# Mutating a minibinder against a HicB-like antitoxin

The target is a bacterial protein containing a HicB-like antitoxin domain.

Target sequence: MKYAVVIEKGKNSYGAYVPDLPGCVAVSDTAEEVQRLIREAIGLHIEGLKEEGLPVPEPVTHCEYVSPGRRTATRRARARKKALA

Starting minibinder: SETRRAVVKTKDYTLTLEVVDRVAVVILRPADKGKTKLTAIFPFLDGERKTTVADLPGEGEFIVELVVKDGVVTVTITLPDGKKITVPLEIPPQ

The predicted pose of the binder on its target:
């Protein structure tokens, strides 16, 4: 069982978070160390959920790298204000 | 390796700070079990300050700050409503 991990570069550090485990994070000075620490954070987070009798979310997130698409004006949707979720 | 622990409890949250071998484990447990538990891990050095943000779906933005000064690790969590919970923990000198 594997959880997707997102690593973000900040100004002075790296942060990691787990989309399928909200609130599970790690911070470190290097990307290599934060990758190691988020594994530990996942274990602690799941253990804590089990100890409290709470459900452990299933890993359902898939991440991809995609190129930005170019947006052209759409004649069918002019001026409607429905935001996508 | 020796574990040091401090706990602060408010009406809405319990904040636990554990330190082992210069790694801080921060756990924020909501009293409302429908809200999200936060687990954050910070390695630290003396005199260091680290900050991260956890944006929790449906709950808002939590800011976690760790400050190491004069042999004390202090963690402050800023809740989405702007209120703060702070826990200091003395650590042994090296």
């Amino acid at each position: 069982m594997k959880y997707a991990v997102v690593i973000e570069k900040g100004k002075n550090s790296y942060g990691a978070y787990v989309p399928d485990l909200p609130g599970c994070v790690a911070v470190s000075d290097t990307a290599e160390e934060v990758q190691r620490l988020i594994r530990e954070a996942i274990g602690l987070h799941i253990e804590g959920l089990k100890e409290e009798g709470l459900p452990v979310p299933e890993p359902v997130t898939h991440c991809e790298y995609v190129s930005p698409g170019r947006r052209t004006a759409t004649r069918r949707a002019r001026a409607r204000k429905k935001a996508l979720a | 390796s020796e574990t040091r622990r401090a706990v602060v409890k408010t009406k809405d949250y319990t904040l636990t700070l554990e330190v082992v071998d210069r790694v801080a484990v921060v756990i924020l447990r909501p009293a409302d079990k429908g809200k999200t538990k936060l687990t954050a891990i910070f390695p630290f050095l003396d005199g260091e300050r680290k900050t991260t943000v956890a944006d929790l779906p449906g709950e808002g933005e939590f800011i976690v700050e760790l400050v190491v000064k004069d042999g004390v690790v202090t963690v402050t969590i800023t809740l989405p409503d702007g209120k703060k919970i702070t826990v200091p923990l003395e650590i042994p000198p090296q």

All structures and outcomes here are computed rather than measured, with each effect judged by comparing predicted interfaces.

## Step 1: Thr39→Asn

Binder Thr39 pairs its backbone with target Gly23 and Val25, and both touches and hydrogen-bonds to target His45. Can asparagine, another small polar residue, take its place?

Result: The variant ranks far lower than the parent sequence, meaning the best design so far, which here is the starting one. The binder can no longer be placed reliably on the target. Polarity alone is probably not enough: threonine's compact, branched shape also suits a strand.

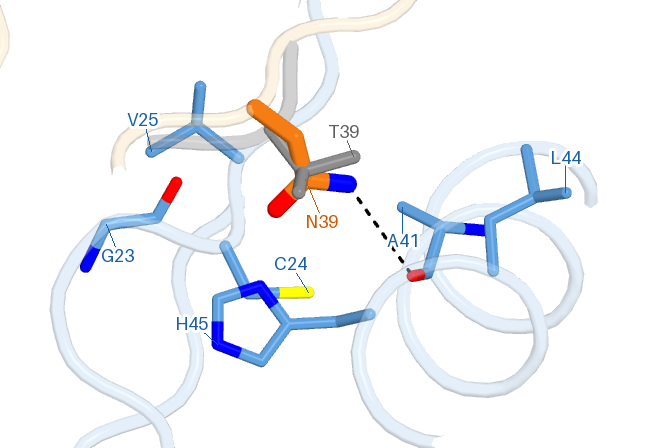
Binder Thr39→Asn, with the old side chain in gray, the new one in orange, and target residues including Gly23, Val25 and His45 in blue. Each close-up shows one of several predicted models, with close polar atoms joined by dashes; a bond that most other predictions lack is treated as absent in the text.

## Step 2: Ile41→Tyr

On the same strand, binder Ile41 pairs with the backbone of target Val25 and Val27 and rests against Leu37, Glu40 and Ala41 of the target helix. What does tyrosine do here?

Result: Predicted affinity is lower. Tyrosine keeps these contacts and adds target Ala26 and Leu44, while binder Val25 loses touch with that leucine. The ring may be too bulky to fit without disturbing its neighbours.

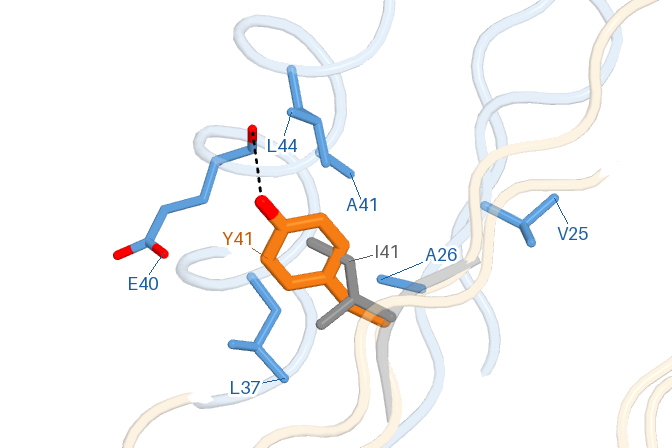
Binder Ile41→Tyr among target Ala26, Leu37, Glu40, Ala41 and Leu44.

## Step 3: Ile41→Trp

How does tryptophan fare in place of binder Ile41, against target Leu37, Glu40 and Ala41?

Result: Predicted binding is greatly reduced, and no dependable model of the complex emerges. The penalty grows from tyrosine to tryptophan, which suggests limited room between the target's strand and helix.

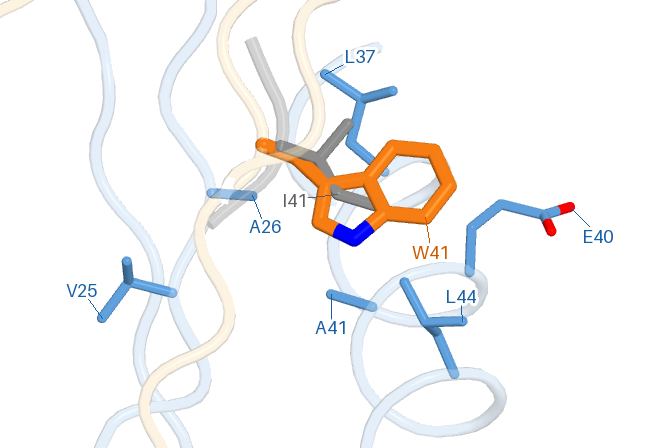
Binder Ile41→Trp beside target Val25, Leu37, Glu40 and Ala41.

## Step 4: Thr39→Tyr

Binder Thr39 hydrogen-bonds to target His45. What happens with tyrosine, which also carries a hydroxyl?

Result: The mutation is predicted to be strongly deleterious, leaving the binder's position uncertain. Tyrosine holds its hydroxyl much farther from the backbone, so it probably cannot reproduce threonine's close fit.

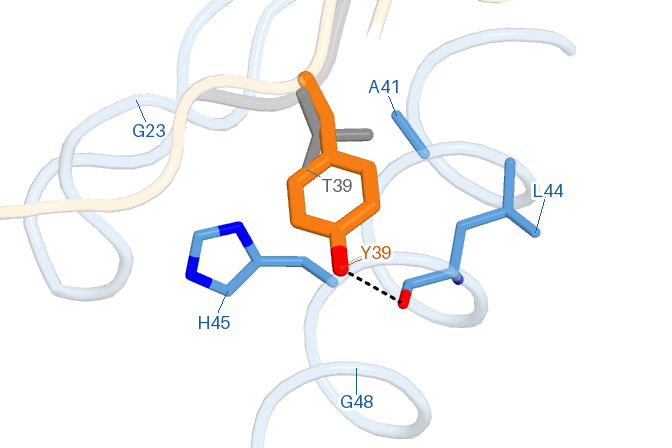
Binder Thr39→Tyr near target Gly23, Leu44 and His45.

## Step 5: Ala31→Lys and Thr36→Asp

In a binder loop, Ala31 has no consistent partner, while Thr36 touches target Pro22. What follows when both become charged?

Result: The pair ranks lower, and the starting design remains the parent sequence. The modelled complex is too uncertain to show why, and neither mutation can be blamed alone.

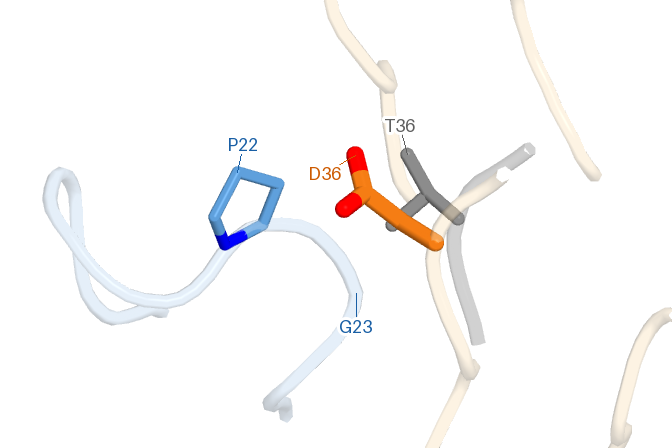
Binder Thr36→Asp next to target Pro22 and Gly23.

## Step 6: Lys37→Arg

Binder Lys37, in the same loop, lies against target His45. Does it matter which positive side chain sits here?

Result: Predicted affinity is much higher, and this variant becomes the parent sequence. Arginine keeps the contact with target His45, extends to Gly48 and forms a salt bridge with Glu52. Its long side chain and flat, charged tip probably cover this stretch of helix better than lysine does.

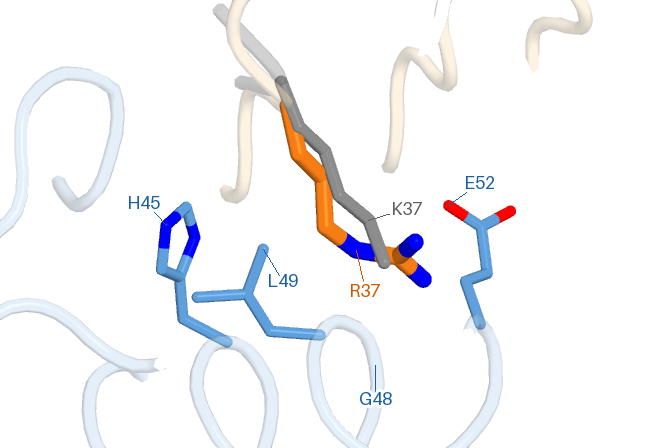
Binder Lys37→Arg along target His45, Gly48, Leu49 and Glu52.

## Step 7: Thr36→Leu and Ile41→Val

Binder Thr36 touches target Pro22, and binder Ile41 meets target Leu37, Glu40 and Ala41. What if the first becomes leucine and the second the smaller valine?

Result: Predicted binding is reduced. Leucine finds no lasting contact, and valine keeps the backbone pairing but falls short of target Glu40. Binder Lys33 also leaves target Leu54, and binder Arg37 loses its salt bridge. Looser packing is a plausible cause, though the two mutations cannot be separated.

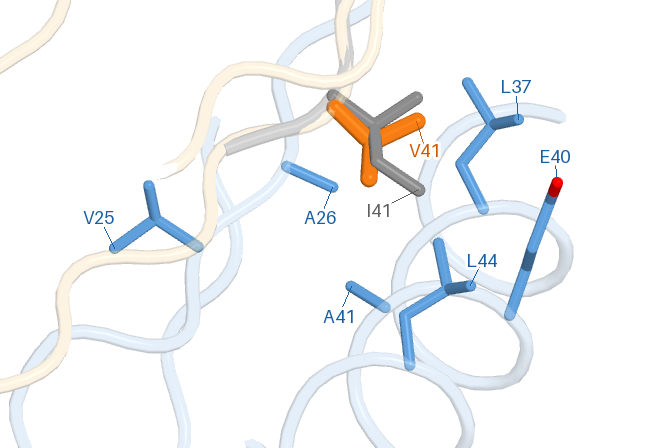
Binder Ile41→Val facing target Leu37, Glu40 and Ala41.

## Step 8: Thr39→Trp

Binder Thr39 sits where the paired strands pass target His45. What is the effect of tryptophan there?

Result: The design ranks far lower, with no trustworthy bound arrangement. Since asparagine, tyrosine and tryptophan all fare badly, the site appears to depend on threonine's particular size and hydrogen-bonding geometry.

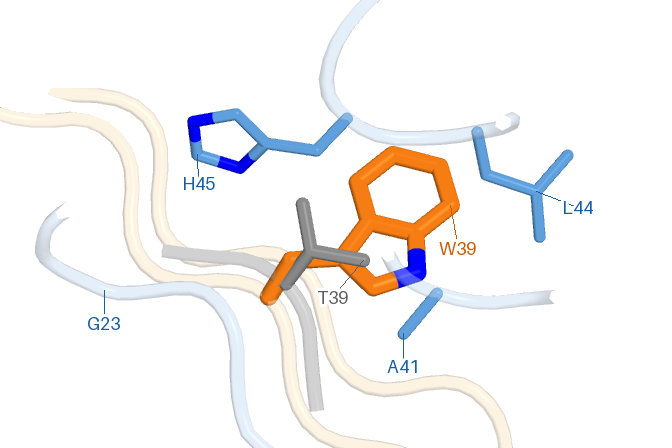
Binder Thr39→Trp with target Gly23, Ala41, Leu44 and His45.

## Step 9: Arg37→Leu

Binder Arg37 runs along target His45 and Gly48 to pair with Glu52. How does a hydrophobic leucine compare?

Result: Leucine is predicted to be deleterious, so arginine stays. The new side chain gives up the helix and only grazes target Pro22 and Gly23. Nearby, binder Thr36 shifts to target His45 and binder Lys33 loses target Leu54. A long, positive residue seems to help hold this loop against the helix.

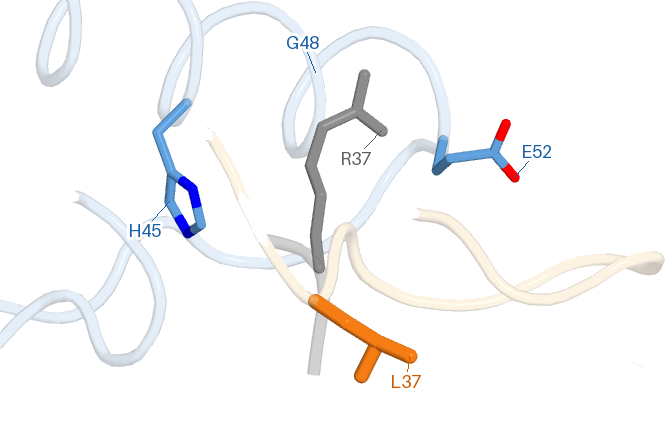
Binder Arg37→Leu with target His45, Gly48 and Glu52.

## Step 10: Thr36→Gln and Leu45→Lys

Binder Thr36 contacts target Pro22, whereas binder Leu45, in another loop, has no regular partner. What do glutamine and lysine do together?

Result: Predicted binding is improved, and both mutations enter the parent sequence. Binder Lys45 forms a salt bridge with target Asp29. Binder Gln36 only brushes target Pro22, but its neighbour Arg37 gains a hydrogen bond to the backbone of target Gly48. The benefit could come from either loop or from both.

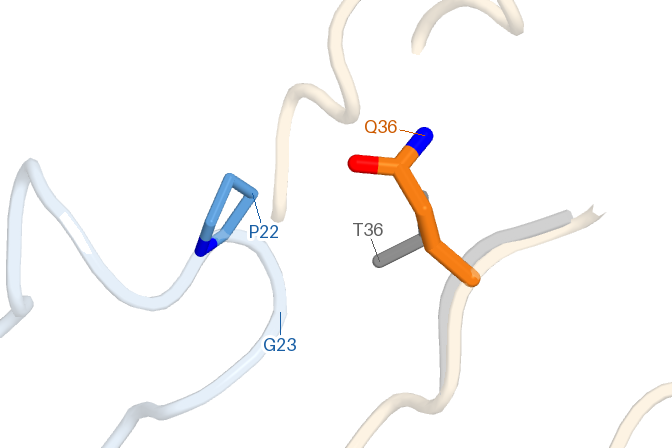
Binder Thr36→Gln beside target Pro22 and Gly23.

## Step 11: Lys45→Asn

Binder Lys45 now pairs with target Asp29. What happens when uncharged asparagine replaces it?

Result: Predicted binding is essentially unchanged, and lysine is retained. Asparagine makes only glancing contact with the aspartate, so this salt bridge probably contributes little and is unlikely to explain the previous gain alone.

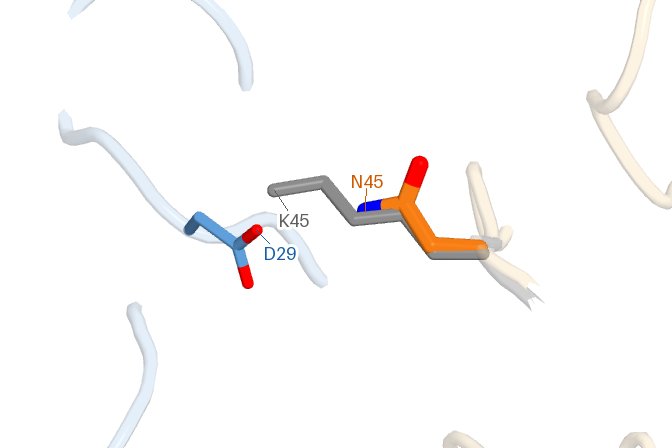
Binder Lys45→Asn opposite target Asp29.

## Step 12: Lys50→Leu and Leu56→Trp

On a neighbouring binder strand, Lys50 forms its own salt bridge with target Asp29, and binder Leu56 leans on target Pro22. How do leucine and tryptophan perform in their places?

Result: Predicted affinity is far lower. Binder Leu50 makes no stable contact. Binder Trp56 lies against target Pro22 and Gly23 and hydrogen-bonds to the proline's backbone, while binder Pro57 loses its contact there. The missing charge pair, the added bulk or both may be responsible.

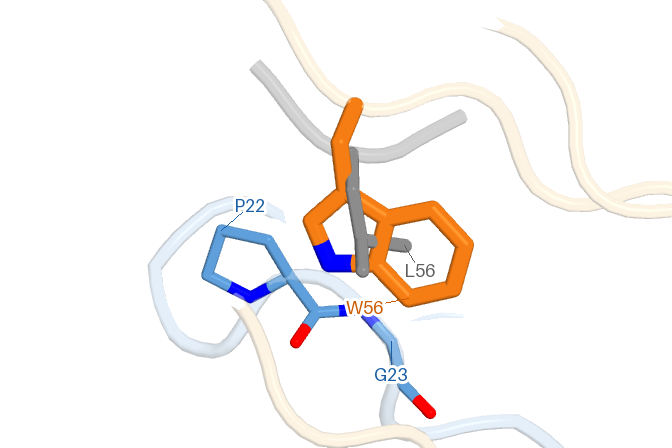
Binder Leu56→Trp near target Pro22 and Gly23.

## Step 13: Arg49→Lys

Binder Arg49 lies on a strand and has no persistent contact with the target. Does switching to lysine make a difference?

Result: The mutation is predicted to be neutral and is not carried forward. Lysine does not engage the target either, and keeping the same charge outside the interface presumably disturbs little.

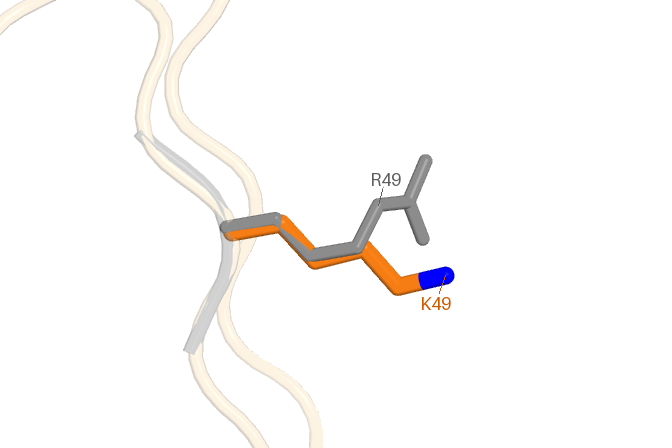
Binder Arg49→Lys, with no target residue near enough to be drawn.

## Step 14: Pro43→Lys

Binder Pro43, toward the end of the pairing strand, touches target Ser28 and Leu37. What comes of placing lysine here?

Result: The variant ranks higher and becomes the parent sequence. Lysine keeps target Ser28, trades Leu37 for Glu33 and forms a backbone hydrogen bond with Val27. Binder Lys50 also settles against target Val27 and Ser28. Proline has no backbone amide hydrogen to donate, so replacing it likely lets the strand pairing extend.

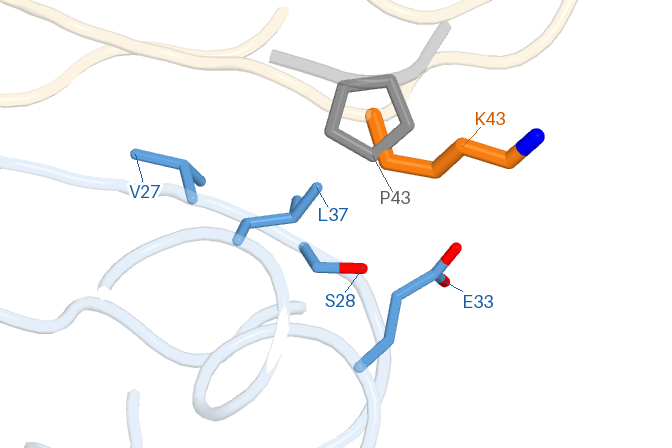
Binder Pro43→Lys among target Val27, Ser28, Glu33 and Leu37.

## Step 15: Lys33→Phe and Lys43→Gln

Binder Lys33 touches target Leu54, while binder Lys43 bonds to the backbone of target Val27 and contacts Ser28 and Glu33. What if both lose their charge?

Result: The design ranks about the same, and both lysines stay. Phenylalanine still meets target Leu54, and glutamine preserves its predecessor's contacts while adding a hydrogen bond to target Ser28. This fits the idea that the backbone matters most at binder position 43, although the two mutations could offset each other.

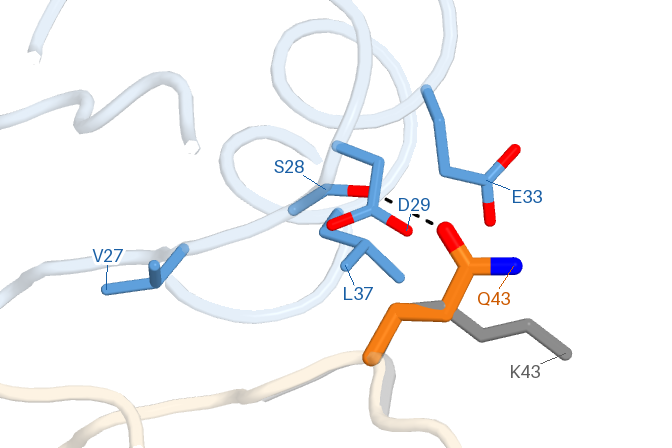
Binder Lys43→Gln alongside target Val27, Ser28 and Glu33.

## Step 16: Arg29→Lys

In the parent sequence, binder Arg29 rests against target Glu52 and forms a salt bridge with it. How does lysine behave in this role?

Result: Predicted binding is about unchanged, and arginine is kept. Lysine maintains the salt bridge. Binder Arg37 loses its own bridge to target Glu52, while binder Lys33 gains a hydrogen bond to that glutamate's backbone. The positive residues here appear able to compensate for one another.

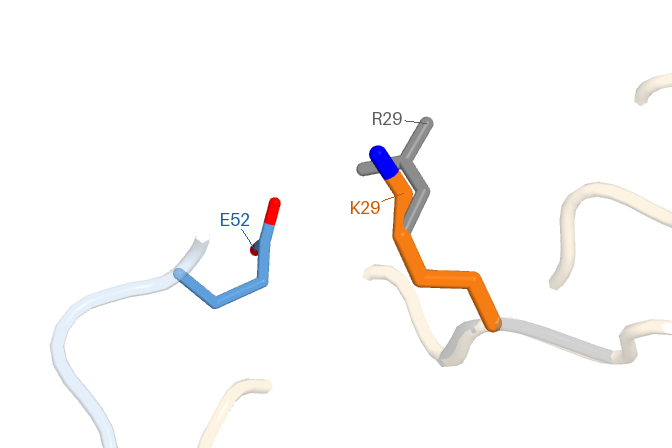
Binder Arg29→Lys next to target Glu52.

## Step 17: Arg29→Pro

Binder Arg29 reaches target Glu52 from within a strand. What does proline do at this position?

Result: Predicted binding is sharply reduced, and the binder has no reliable placement. Proline removes both the charge and a backbone hydrogen-bond donor, so it may distort the binder's sheet as well as break the salt bridge.

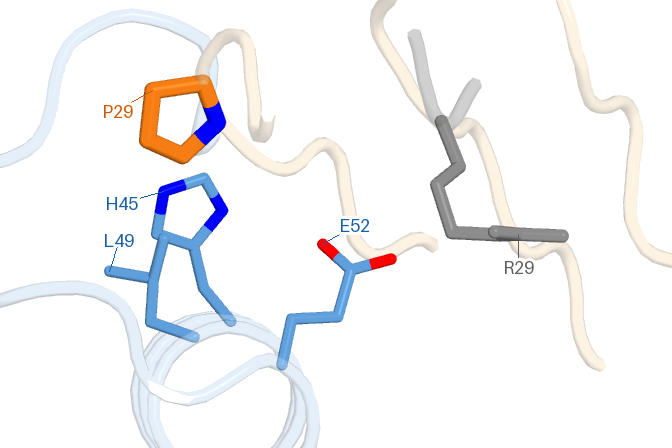
Binder Arg29→Pro, laid onto the parent sequence's pose, near target His45, Leu49 and Glu52.

## The highest-ranking design

The best variant in the series comes from step 14. It carries Thr36→Gln, Lys37→Arg, Pro43→Lys and Leu45→Lys, and ranks far higher than the starting design.

Final sequence: SETRRAVVKTKDYTLTLEVVDRVAVVILRPADKGKQRLTAIFKFKDGERKTTVADLPGEGEFIVELVVKDGVVTVTITLPDGKKITVPLEIPPQ

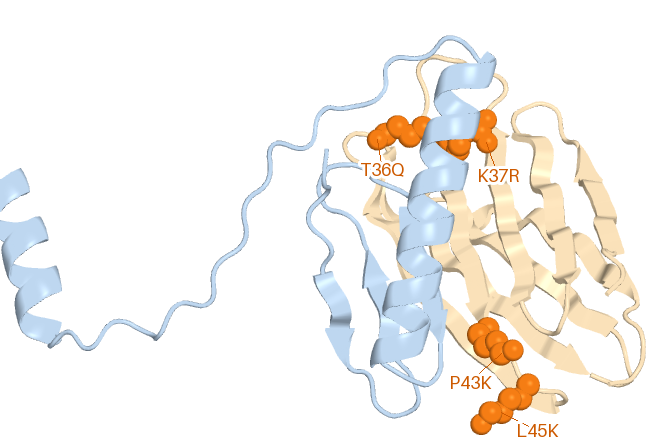
The whole final complex, with the target in pale blue, the binder in pale orange and the side chains that differ from the start as orange spheres.

## What does this target want from a binder?

The predictions favor a binder strand whose positions 39, 41 and 43 pair with the backbone of target Gly23, Val25 and Val27. Threonine is preferred at binder position 39, beside target His45, and isoleucine at 41, against the target helix. Binder position 43 appears to need a backbone amide hydrogen, which lysine and glutamine both supply.

Around this strand, the predictions favor positive side chains. Arginine at binder position 37, lying along target His45, Gly48 and Glu52, gives the largest gain, while arginine or lysine serves at binder position 29. Binder Lys45 and Lys50 both pair with target Asp29, but the first can give way to asparagine, and the second's contribution is not tested alone.

The changes to avoid in the binder are aromatic rings at 39 or 41, asparagine at 39, leucine at 37, proline at 29 or 43, and Lys50→Leu combined with Leu56→Trp. On this surface, a close fit and continuous backbone pairing appear to matter more for predicted affinity than extra contacts from a bulky ring.